The target is a bacterial EndoU nuclease domain-containing protein from Pseudomonadota.

Target sequence: MWRLKHFFTVATSTDLGLSASNQKYVDILSPEAKQHILFGDSPTSGGHLYPGNPGETAYPKDWSADKVVHEIGDIATPPDTKWFAQTGTGGMYTAKGDPAKWVAYEVRDGVHIRVVYQPATGKIVTAFPDNKPVPPASKPIKK

Starting nanobody, numbered sequentially along the chain: QVQLQESGGGLVQAGGSLRLSCAASGNISGFQTMGWYRQAPGKEREFVAAIIFNGITDYADSVKGRFTISRDNAKNTVYLQMNSLKPEDTAVYYCASGGPEYWGQGTQVTVSS

Modelled complex:
């Protein structure tokens, strides 16, 4: 594990992106998803907290882990967030029966953020700065 | 740990209606997606309907327009209103949550012709 030192360290809530204001996101944004987003799972998977893992986009240097978690949660949890199908056609599952992924694209403090959500589980999968966002061709998933 | 208990199953004539309920208890989050699945004898369990935390729903094509999923977060309860029932809707109906990770015990729905 490339980040074992960080992974096994007993961390304060600020080190894990858990502050009092971010406790409301604890259920939609799992510890595993926060680890993936902030620090990564491997040298080639995740890790977007500045300076970021090689080949990954990074949030700005002045964004703490707590700020990153807050912005991701604030994108995903409003009832009016516009979700687009990343896999499948806007349902919970693809035609092959795999859990579908939905995406939201929002700008926060000048950062274009892509949030990936899995509706079947109710969990955020990942979220990262999208340096070259392309608007989805599809319409938003309807209520 | 989450516990799910279905109720409201029974025998109904084709064309009739039935409302299933699923009471959730334990360590359940308002962000967990709740759903209904069903299994007829000798067949694989299949997706019927789901509702996410903000009220967006999804349905299997075979039940669209006939079934409605709804959620009462104050009661931690999910409902499946089943209208225009057909013999092919006969199955054990399971409430599920978390991907699904947790399953109820199932409730029998039998639609006679």
């Amino acid at each position: 594990m490339w980040r074992l030192k960080h992974f096994f360290t007993v961390a304060t809530s600020t080190d894990l992106g858990l502050s009092a204001s971010n406790q409301k996101y604890v259920d939609i944004l799992s510890p595993e998803a926060k680890q993936h987003i902030l620090f990564g799972d491997s040298p080639t998977s995740g890790g977007h907290l500045y300076p970021g893992n090689p080949g990954e986009t990074a949030y700005p240097k002045d964004w703490s882990a707590d700020k990153v978690v807050h912005e991701i949660g604030d994108i995903a949890t409003p009832p009016d967030t516009k979700w687009f199908a990343q896999t499948g056609t806007g349902g919970m599952y693809t035609a092959k029966g795999d859990p579908a992924k939905w995406v939201a694209y929002e700008v926060r403090d000048g950062v274009h953020i892509r949030v990936v959500y899995q509706p079947a589980t109710g969990k955020i999968v990942t979220a990262f700065p999208d340096n070259k966002p392309v608007p989805p061709a599809s319409k938003p998933i309807k209520k | 740990q989450v516990q799910l208990q279905e109720s409201g199953g029974g025998l109904v004539q084709a064309g009739g209606s039935l409302r299933l309920s699923c009471a959730a208890s334990g360590n359940i989050s308002g962000f967990q997606t709740m759903g209904w699945y069903r299994q007829a004898p000798g067949k694989e369990r299949e997706f019927v309907a789901a509702i996410i935390f903000n009220g967006i729903t999804d349905y299997a094509d075979s039940v669209k327009g006939r079934f409605t999923i709804s959620r009462d977060n104050a009661k931690n309860t999910v409902y499946l209103q089943m209208n225009s029932l057909k013999p092919e809707d006969t199955a054990v109906y399971y409430c599920a949550s978390g991907g699904p990770e947790y399953w109820g015990q199932g409730t029998q729905v039998t639609v006679s012709s």

Every structure, gain and loss described here is computed rather than measured.

## Variant 1

Q: Is p.Phe31Ala/p.Ile52Lys in the nanobody favourable for binding?

A: It is predicted to be very unfavourable. In the starting design, CDR1's Phe31 rests against target Asp27, Ile28 and Thr77, and CDR2's Ile52 against target Met92, Tyr117 and Pro119. The variant cannot be placed reliably. Losing the ring, bringing a charge into a largely nonpolar patch, or both may be responsible.

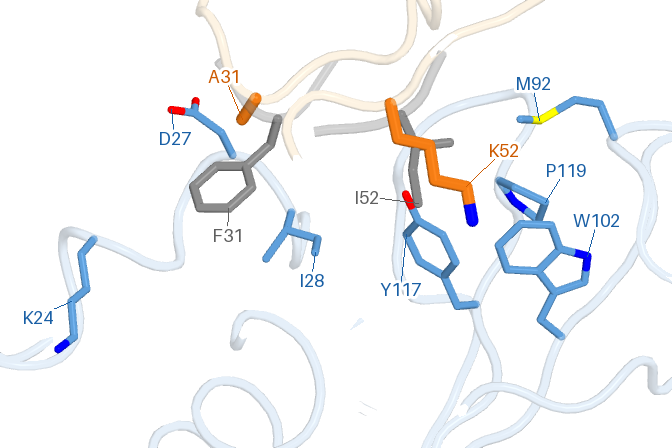
p.Phe31Ala/p.Ile52Lys is overlaid on the earlier pose, with old side chains gray, new ones orange and target residues, including Ile28 and Met92, blue. In every panel, a dashed line is a polar contact in that particular model; the description keeps to bonds found in a majority of the models.

## Variant 2

Q: Would p.Asn54Thr/p.Pro100Lys strengthen the binder's grip?

A: Yes, predicted binding strengthens, and this becomes the incumbent, the design on which further substitutions are made. In CDR2, Thr54 keeps asparagine's contact with target Pro79 but loses a backbone hydrogen bond to target Lys143. CDR3 position 100 only grazes target Tyr93, before and after. Threonine's methyl group may suit the proline ring, but the contacts do not explain the gain.

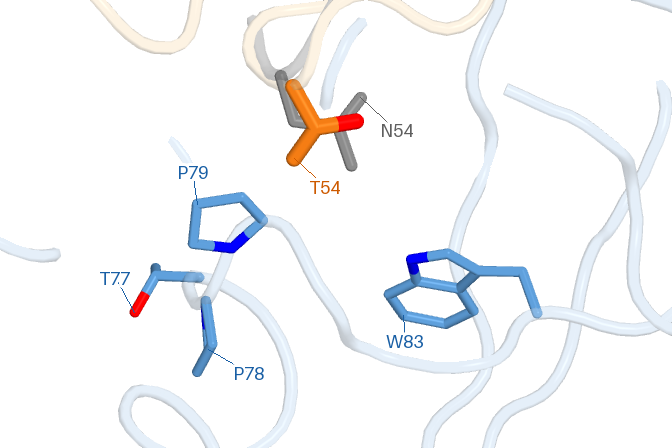
p.Asn54Thr is shown with target Thr77, Pro78, Pro79 and Trp83.

## Variant 3

Q: How does predicted affinity change with p.Phe31Tyr/p.Ile52Tyr?

A: It falls steeply, and the binder adopts a different pose. Its position 31 leaves target Ile28 and Thr77 to touch Leu16 and hydrogen-bond to that residue's backbone. Position 52 trades target Met92 and Pro119 for the stretch from Gly40 to Pro43. The original site may not accommodate the added bulk or hydroxyl groups.

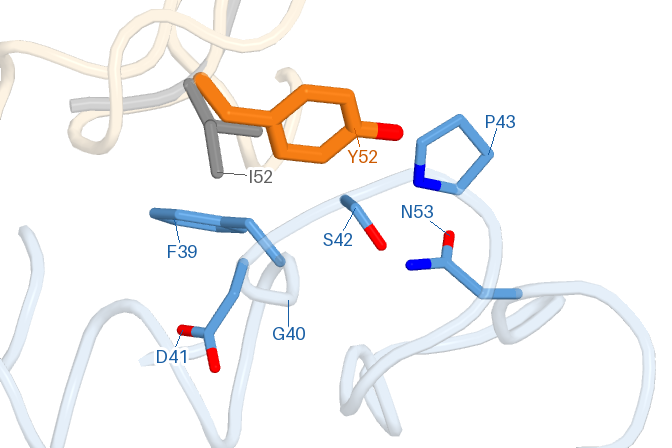
p.Ile52Tyr appears near target Gly40, Asp41, Ser42 and Pro43, with the old binder laid onto the new pose.

## Variant 4

Q: Does p.Ile28Phe/p.Ser29Leu outperform the incumbent at binding?

A: Yes, it is predicted to, and both CDR1 substitutions are carried forward. Binder position 28 has no lasting target contact in either form. Leu29 gives up serine's hydrogen bond to target Asp27 and merely brushes that residue, while binder Phe31 regains the packing against it seen in the starting design. The benefit may therefore be indirect, through how the loop sits, and neither substitution can be credited alone.

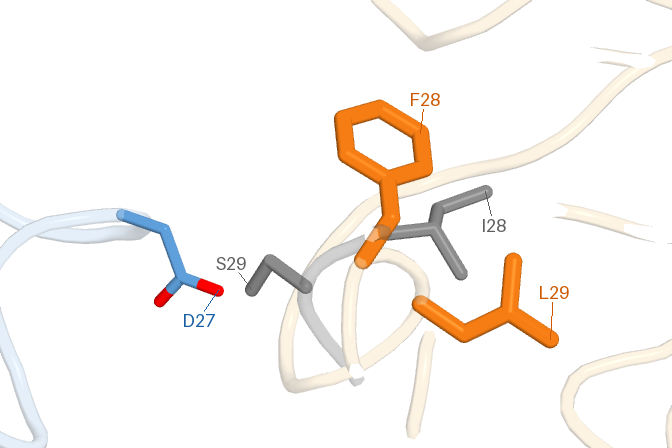
p.Ile28Phe/p.Ser29Leu is shown with target Asp27.

## Variant 5

Q: Is p.Phe31Tyr/p.Asp58Tyr favourable or unfavourable for binding?

A: Strongly unfavourable, by prediction, and no dependable pose emerges. The incumbent's Asp58, in CDR2, lies against target Gly91 and Met92 and hydrogen-bonds to the latter's backbone, a geometry the much longer tyrosine probably cannot copy. Binder Tyr31 would also add a hydroxyl to a ring that meets the target's nonpolar Ile28.

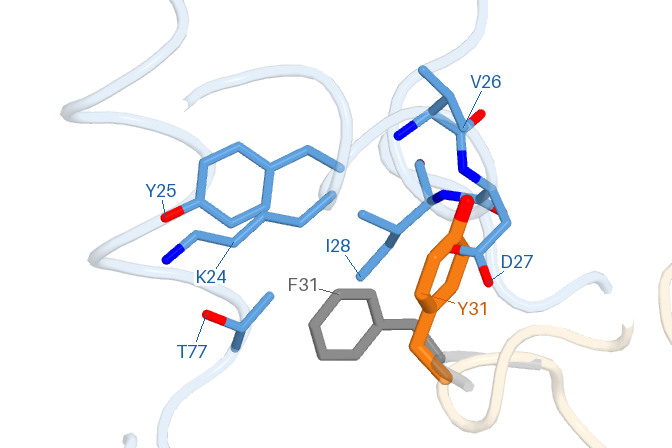
p.Phe31Tyr is overlaid on the earlier pose near target Asp27, Ile28 and Thr77.

## Variant 6

Q: Would p.Ile56Val/p.Gly98Thr tighten the hold on the target?

A: No, the modelled hold weakens greatly. CDR2's Ile56 touches target Trp102, Ile141 and Lys143, whereas the shorter valine misses Ile141. CDR3's Gly98 skims target Ala120 and Thr121, and threonine skims only the latter. Binder Thr33 also stops packing against target Pro119, suggesting that these small changes disturb the fit more widely.

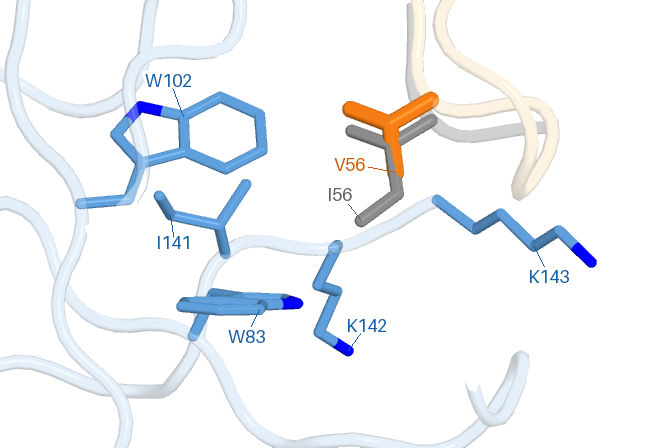
p.Ile56Val is shown with target Trp102, Ile141 and Lys143.

## Variant 7

Q: What happens to predicted affinity with p.Ile52Thr/p.Thr54Ser?

A: It falls. Where binder Ile52 sits firmly against target Met92, Tyr117 and Pro119, threonine hardly reaches them. Binder Ser54 still meets target Pro79. The smaller, more polar residue at 52 is the likelier cause, though the pairing leaves this unproven.

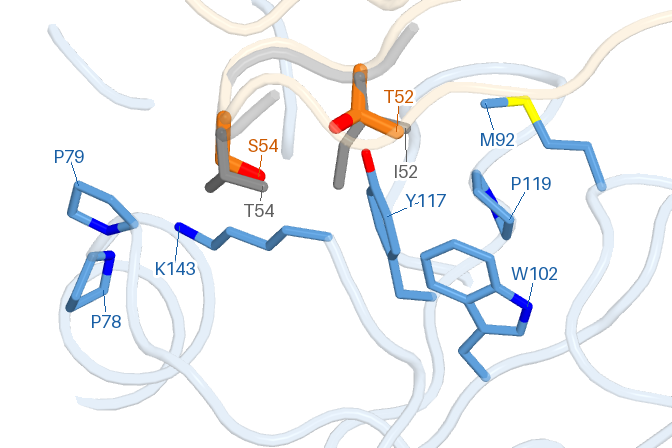
p.Ile52Thr/p.Thr54Ser appears with target Pro79, Met92, Tyr117 and Pro119.

## Variant 8

Q: Does p.Phe31Asp/p.Gly99His bind better than the incumbent?

A: No, it is predicted to underperform badly, and its placement is uncertain. Aspartate removes the binder's ring from target Ile28 and Thr77 and would put a negative charge near target Asp27. In CDR3, histidine adds bulk where Gly99 lightly touches target Ala120 and Thr121. Either could be costly.

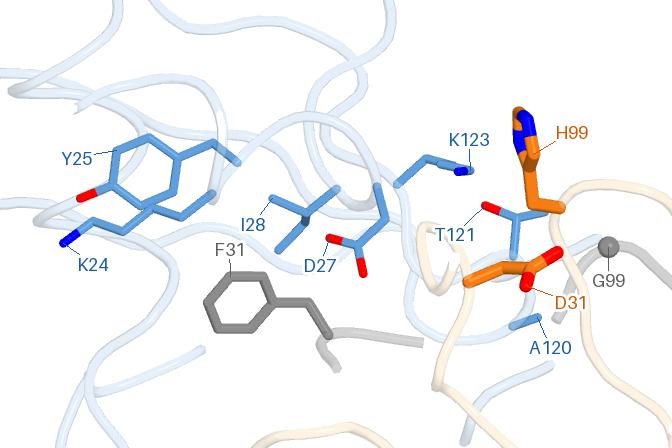
p.Phe31Asp/p.Gly99His is overlaid on the earlier pose near target Asp27, Ile28, Ala120 and Thr121.

## Variant 9

Q: Is p.Leu29Arg/p.Phe53Ile favourable for binding?

A: It is computed to be highly unfavourable, with no convincing complex. Binder Leu29 makes only glancing contact with target Asp27, but CDR2's Phe53 leans on the target's helical residues Ile28 and Thr77. Isoleucine is also hydrophobic, so the ring's reach and flat face may matter, although the arginine could contribute too.

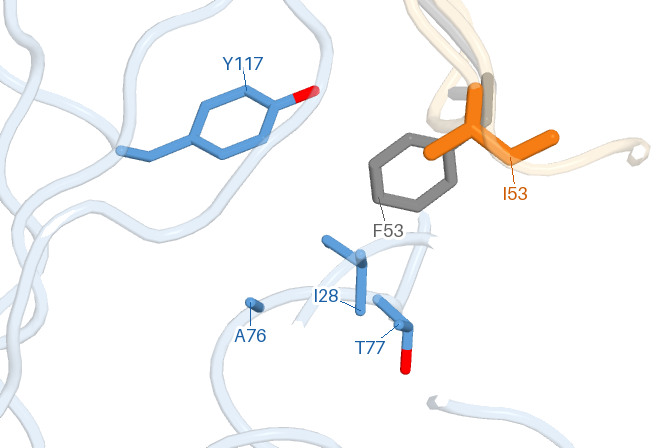
p.Phe53Ile is shown with target Ile28, Ala76, Thr77 and Tyr117.

## Variant 10

Q: Would p.Leu29Tyr/p.Phe53Ser strengthen the grip?

A: No, the expected grip is far weaker, and the binder finds no trustworthy pose. Tyrosine enlarges the binder's peripheral position 29, while serine strips away the ring covering target Ile28 and Thr77. This again suggests a need for binder Phe53, without isolating it.

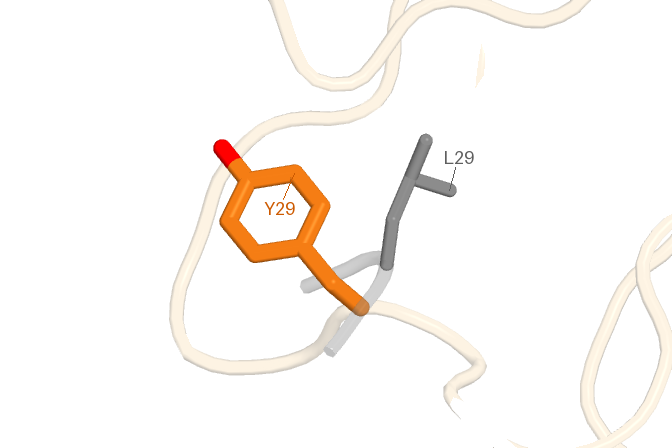
p.Leu29Tyr is overlaid on the earlier pose, with no target residue close enough to draw.

## Variant 11

Q: How does predicted affinity respond to p.Gly30Lys/p.Ile52Trp?

A: It drops sharply, and the new contacts cannot be established. Tryptophan is probably too large for the space binder Ile52 fills beside target Met92, Tyr117 and Pro119. CDR1's Gly30 scarcely touches target Asp27, but replacing a glycine could also restrict the loop's shape.

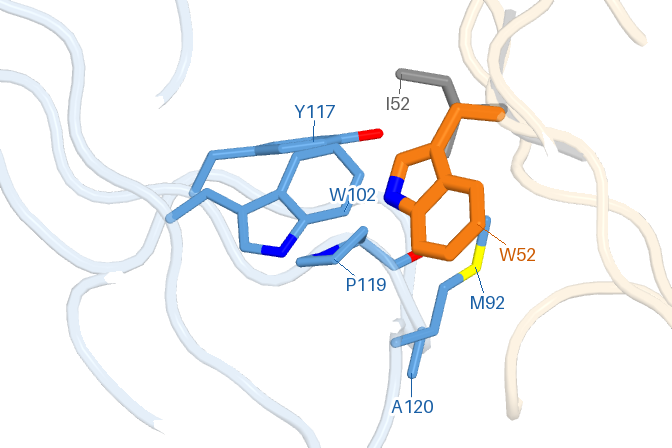
p.Ile52Trp is overlaid on the earlier pose near target Met92, Tyr117 and Pro119.

## Variant 12

Q: Does p.Ile52Tyr/p.Gly99Ser outperform the incumbent?

A: No, its predicted binding is much poorer, with no reliable pose. An aromatic ring may again crowd the target's Met92, Tyr117 and Pro119 patch. Serine, though small, also reduces the binder's backbone freedom beside target Ala120 and Thr121.

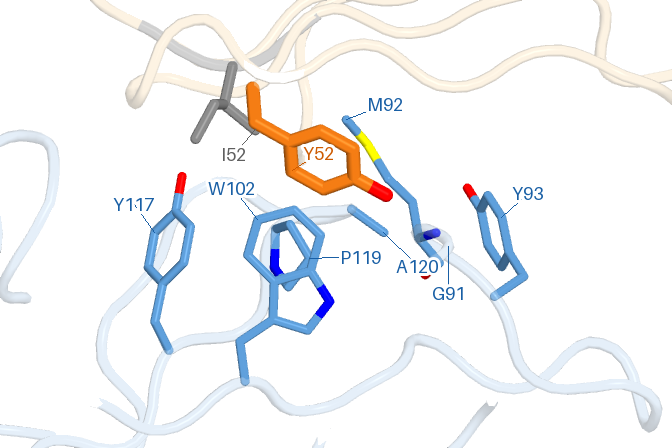
p.Ile52Tyr is overlaid on the earlier pose near target Met92, Trp102, Tyr117 and Pro119.

## Variant 13

Q: Is p.Gly99Ile/p.Lys100Trp favourable or unfavourable for binding?

A: The prediction is very unfavourable, and the docking is unresolved. In the incumbent, these CDR3 residues only brush the target, at Ala120, Thr121 and Tyr93, so lost contacts explain little. Two bulky neighbours may instead distort the loop or obstruct its approach.

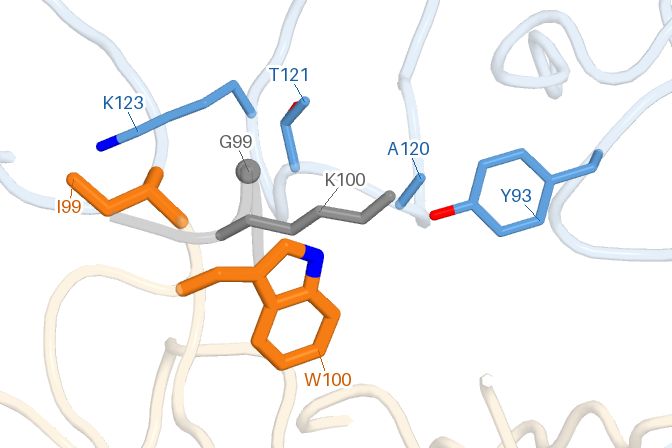
p.Gly99Ile/p.Lys100Trp is shown with target Tyr93, Ala120, Thr121 and Lys123.

## Variant 14

Q: Would p.Phe31Asn/p.Ile56Phe give a firmer grip?

A: No, computed binding weakens greatly. Binder Phe56 keeps isoleucine's partners and adds target Met92 and Lys142. Binder Asn31, however, loses target Ile28 and Thr77 and the backbone hydrogen bond to target Asp27, though it still touches that residue. Wider contact at one site apparently fails to offset losses at the other, and may not itself be helpful.

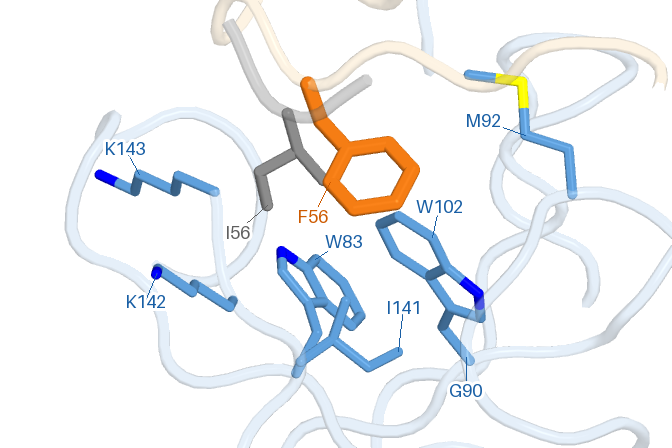
p.Ile56Phe appears with target Met92, Trp102, Ile141, Lys142 and Lys143.

## Variant 15

Q: What does p.Ile52Leu/p.Thr54Ala do to predicted affinity?

A: It falls a long way, leaving no credible pose. Leucine matches isoleucine in size but branches differently, which may spoil the fit against target Met92, Tyr117 and Pro119. Alanine offers less surface to target Pro79. Both substitutions also remove branching next to the backbone, which could help shape CDR2.

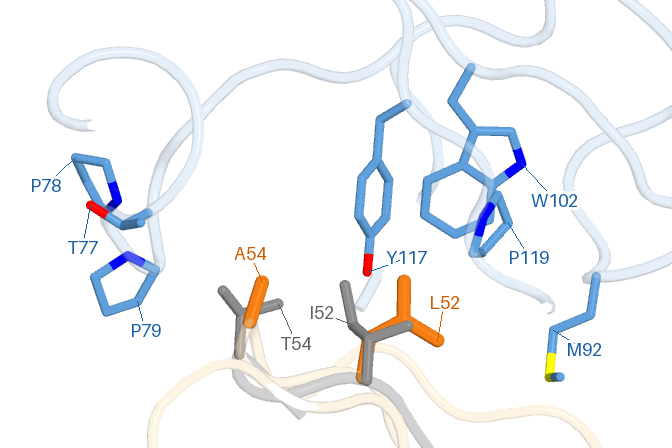
p.Ile52Leu/p.Thr54Ala is shown with target Pro79, Met92, Tyr117 and Pro119.

## What the target wants

The best design is variant 4, carrying p.Ile28Phe/p.Ser29Leu/p.Asn54Thr/p.Pro100Lys. It is predicted to bind far better than the start, with moderate confidence in its modelled interface.

Final sequence: QVQLQESGGGLVQAGGSLRLSCAASGNFLGFQTMGWYRQAPGKEREFVAAIIFTGITDYADSVKGRFTISRDNAKNTVYLQMNSLKPEDTAVYYCASGGKEYWGQGTQVTVSS

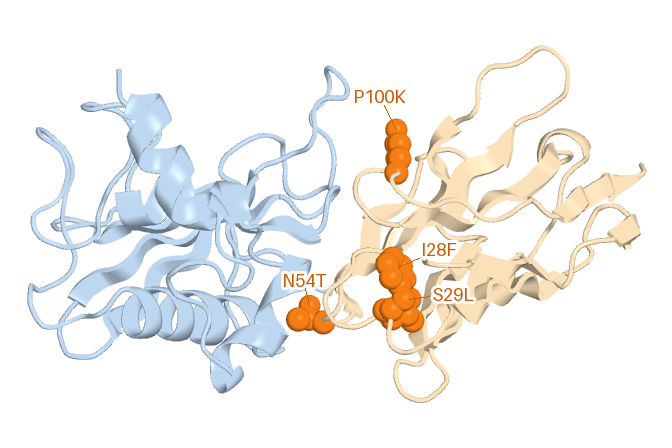
The final complex shows the target in pale blue and the binder in pale orange, with side chains that differ from the start as orange spheres.

The predictions favour a closely fitted, largely hydrophobic centre, although paired substitutions make each single-position preference an inference. The binder's Phe31 and Phe53 supply aromatic rings for target Ile28 and Thr77. Its Ile52 fits target Met92, Tyr117 and Pro119, its Ile56 reaches target Trp102, Ile141 and Lys143, and its compact Thr54 meets target Pro79.

Around that centre, binder Asp58 and Thr33 hydrogen-bond to the target backbone at Met92 and Pro119 respectively. Framework residues Tyr37 and Phe47 engage target Tyr93, and binder Ala50 touches target Met92. Of these supporting positions, only 58 is varied here.

The predictions argue against replacing the binder's rings at 31 and 53, altering the size, polarity or branching at 52, shortening 56, enlarging 58, or adding side chains to glycines 30, 98 and 99. They favour keeping the centre intact and adjusting its edges, as at positions 28, 29, 54 and 100.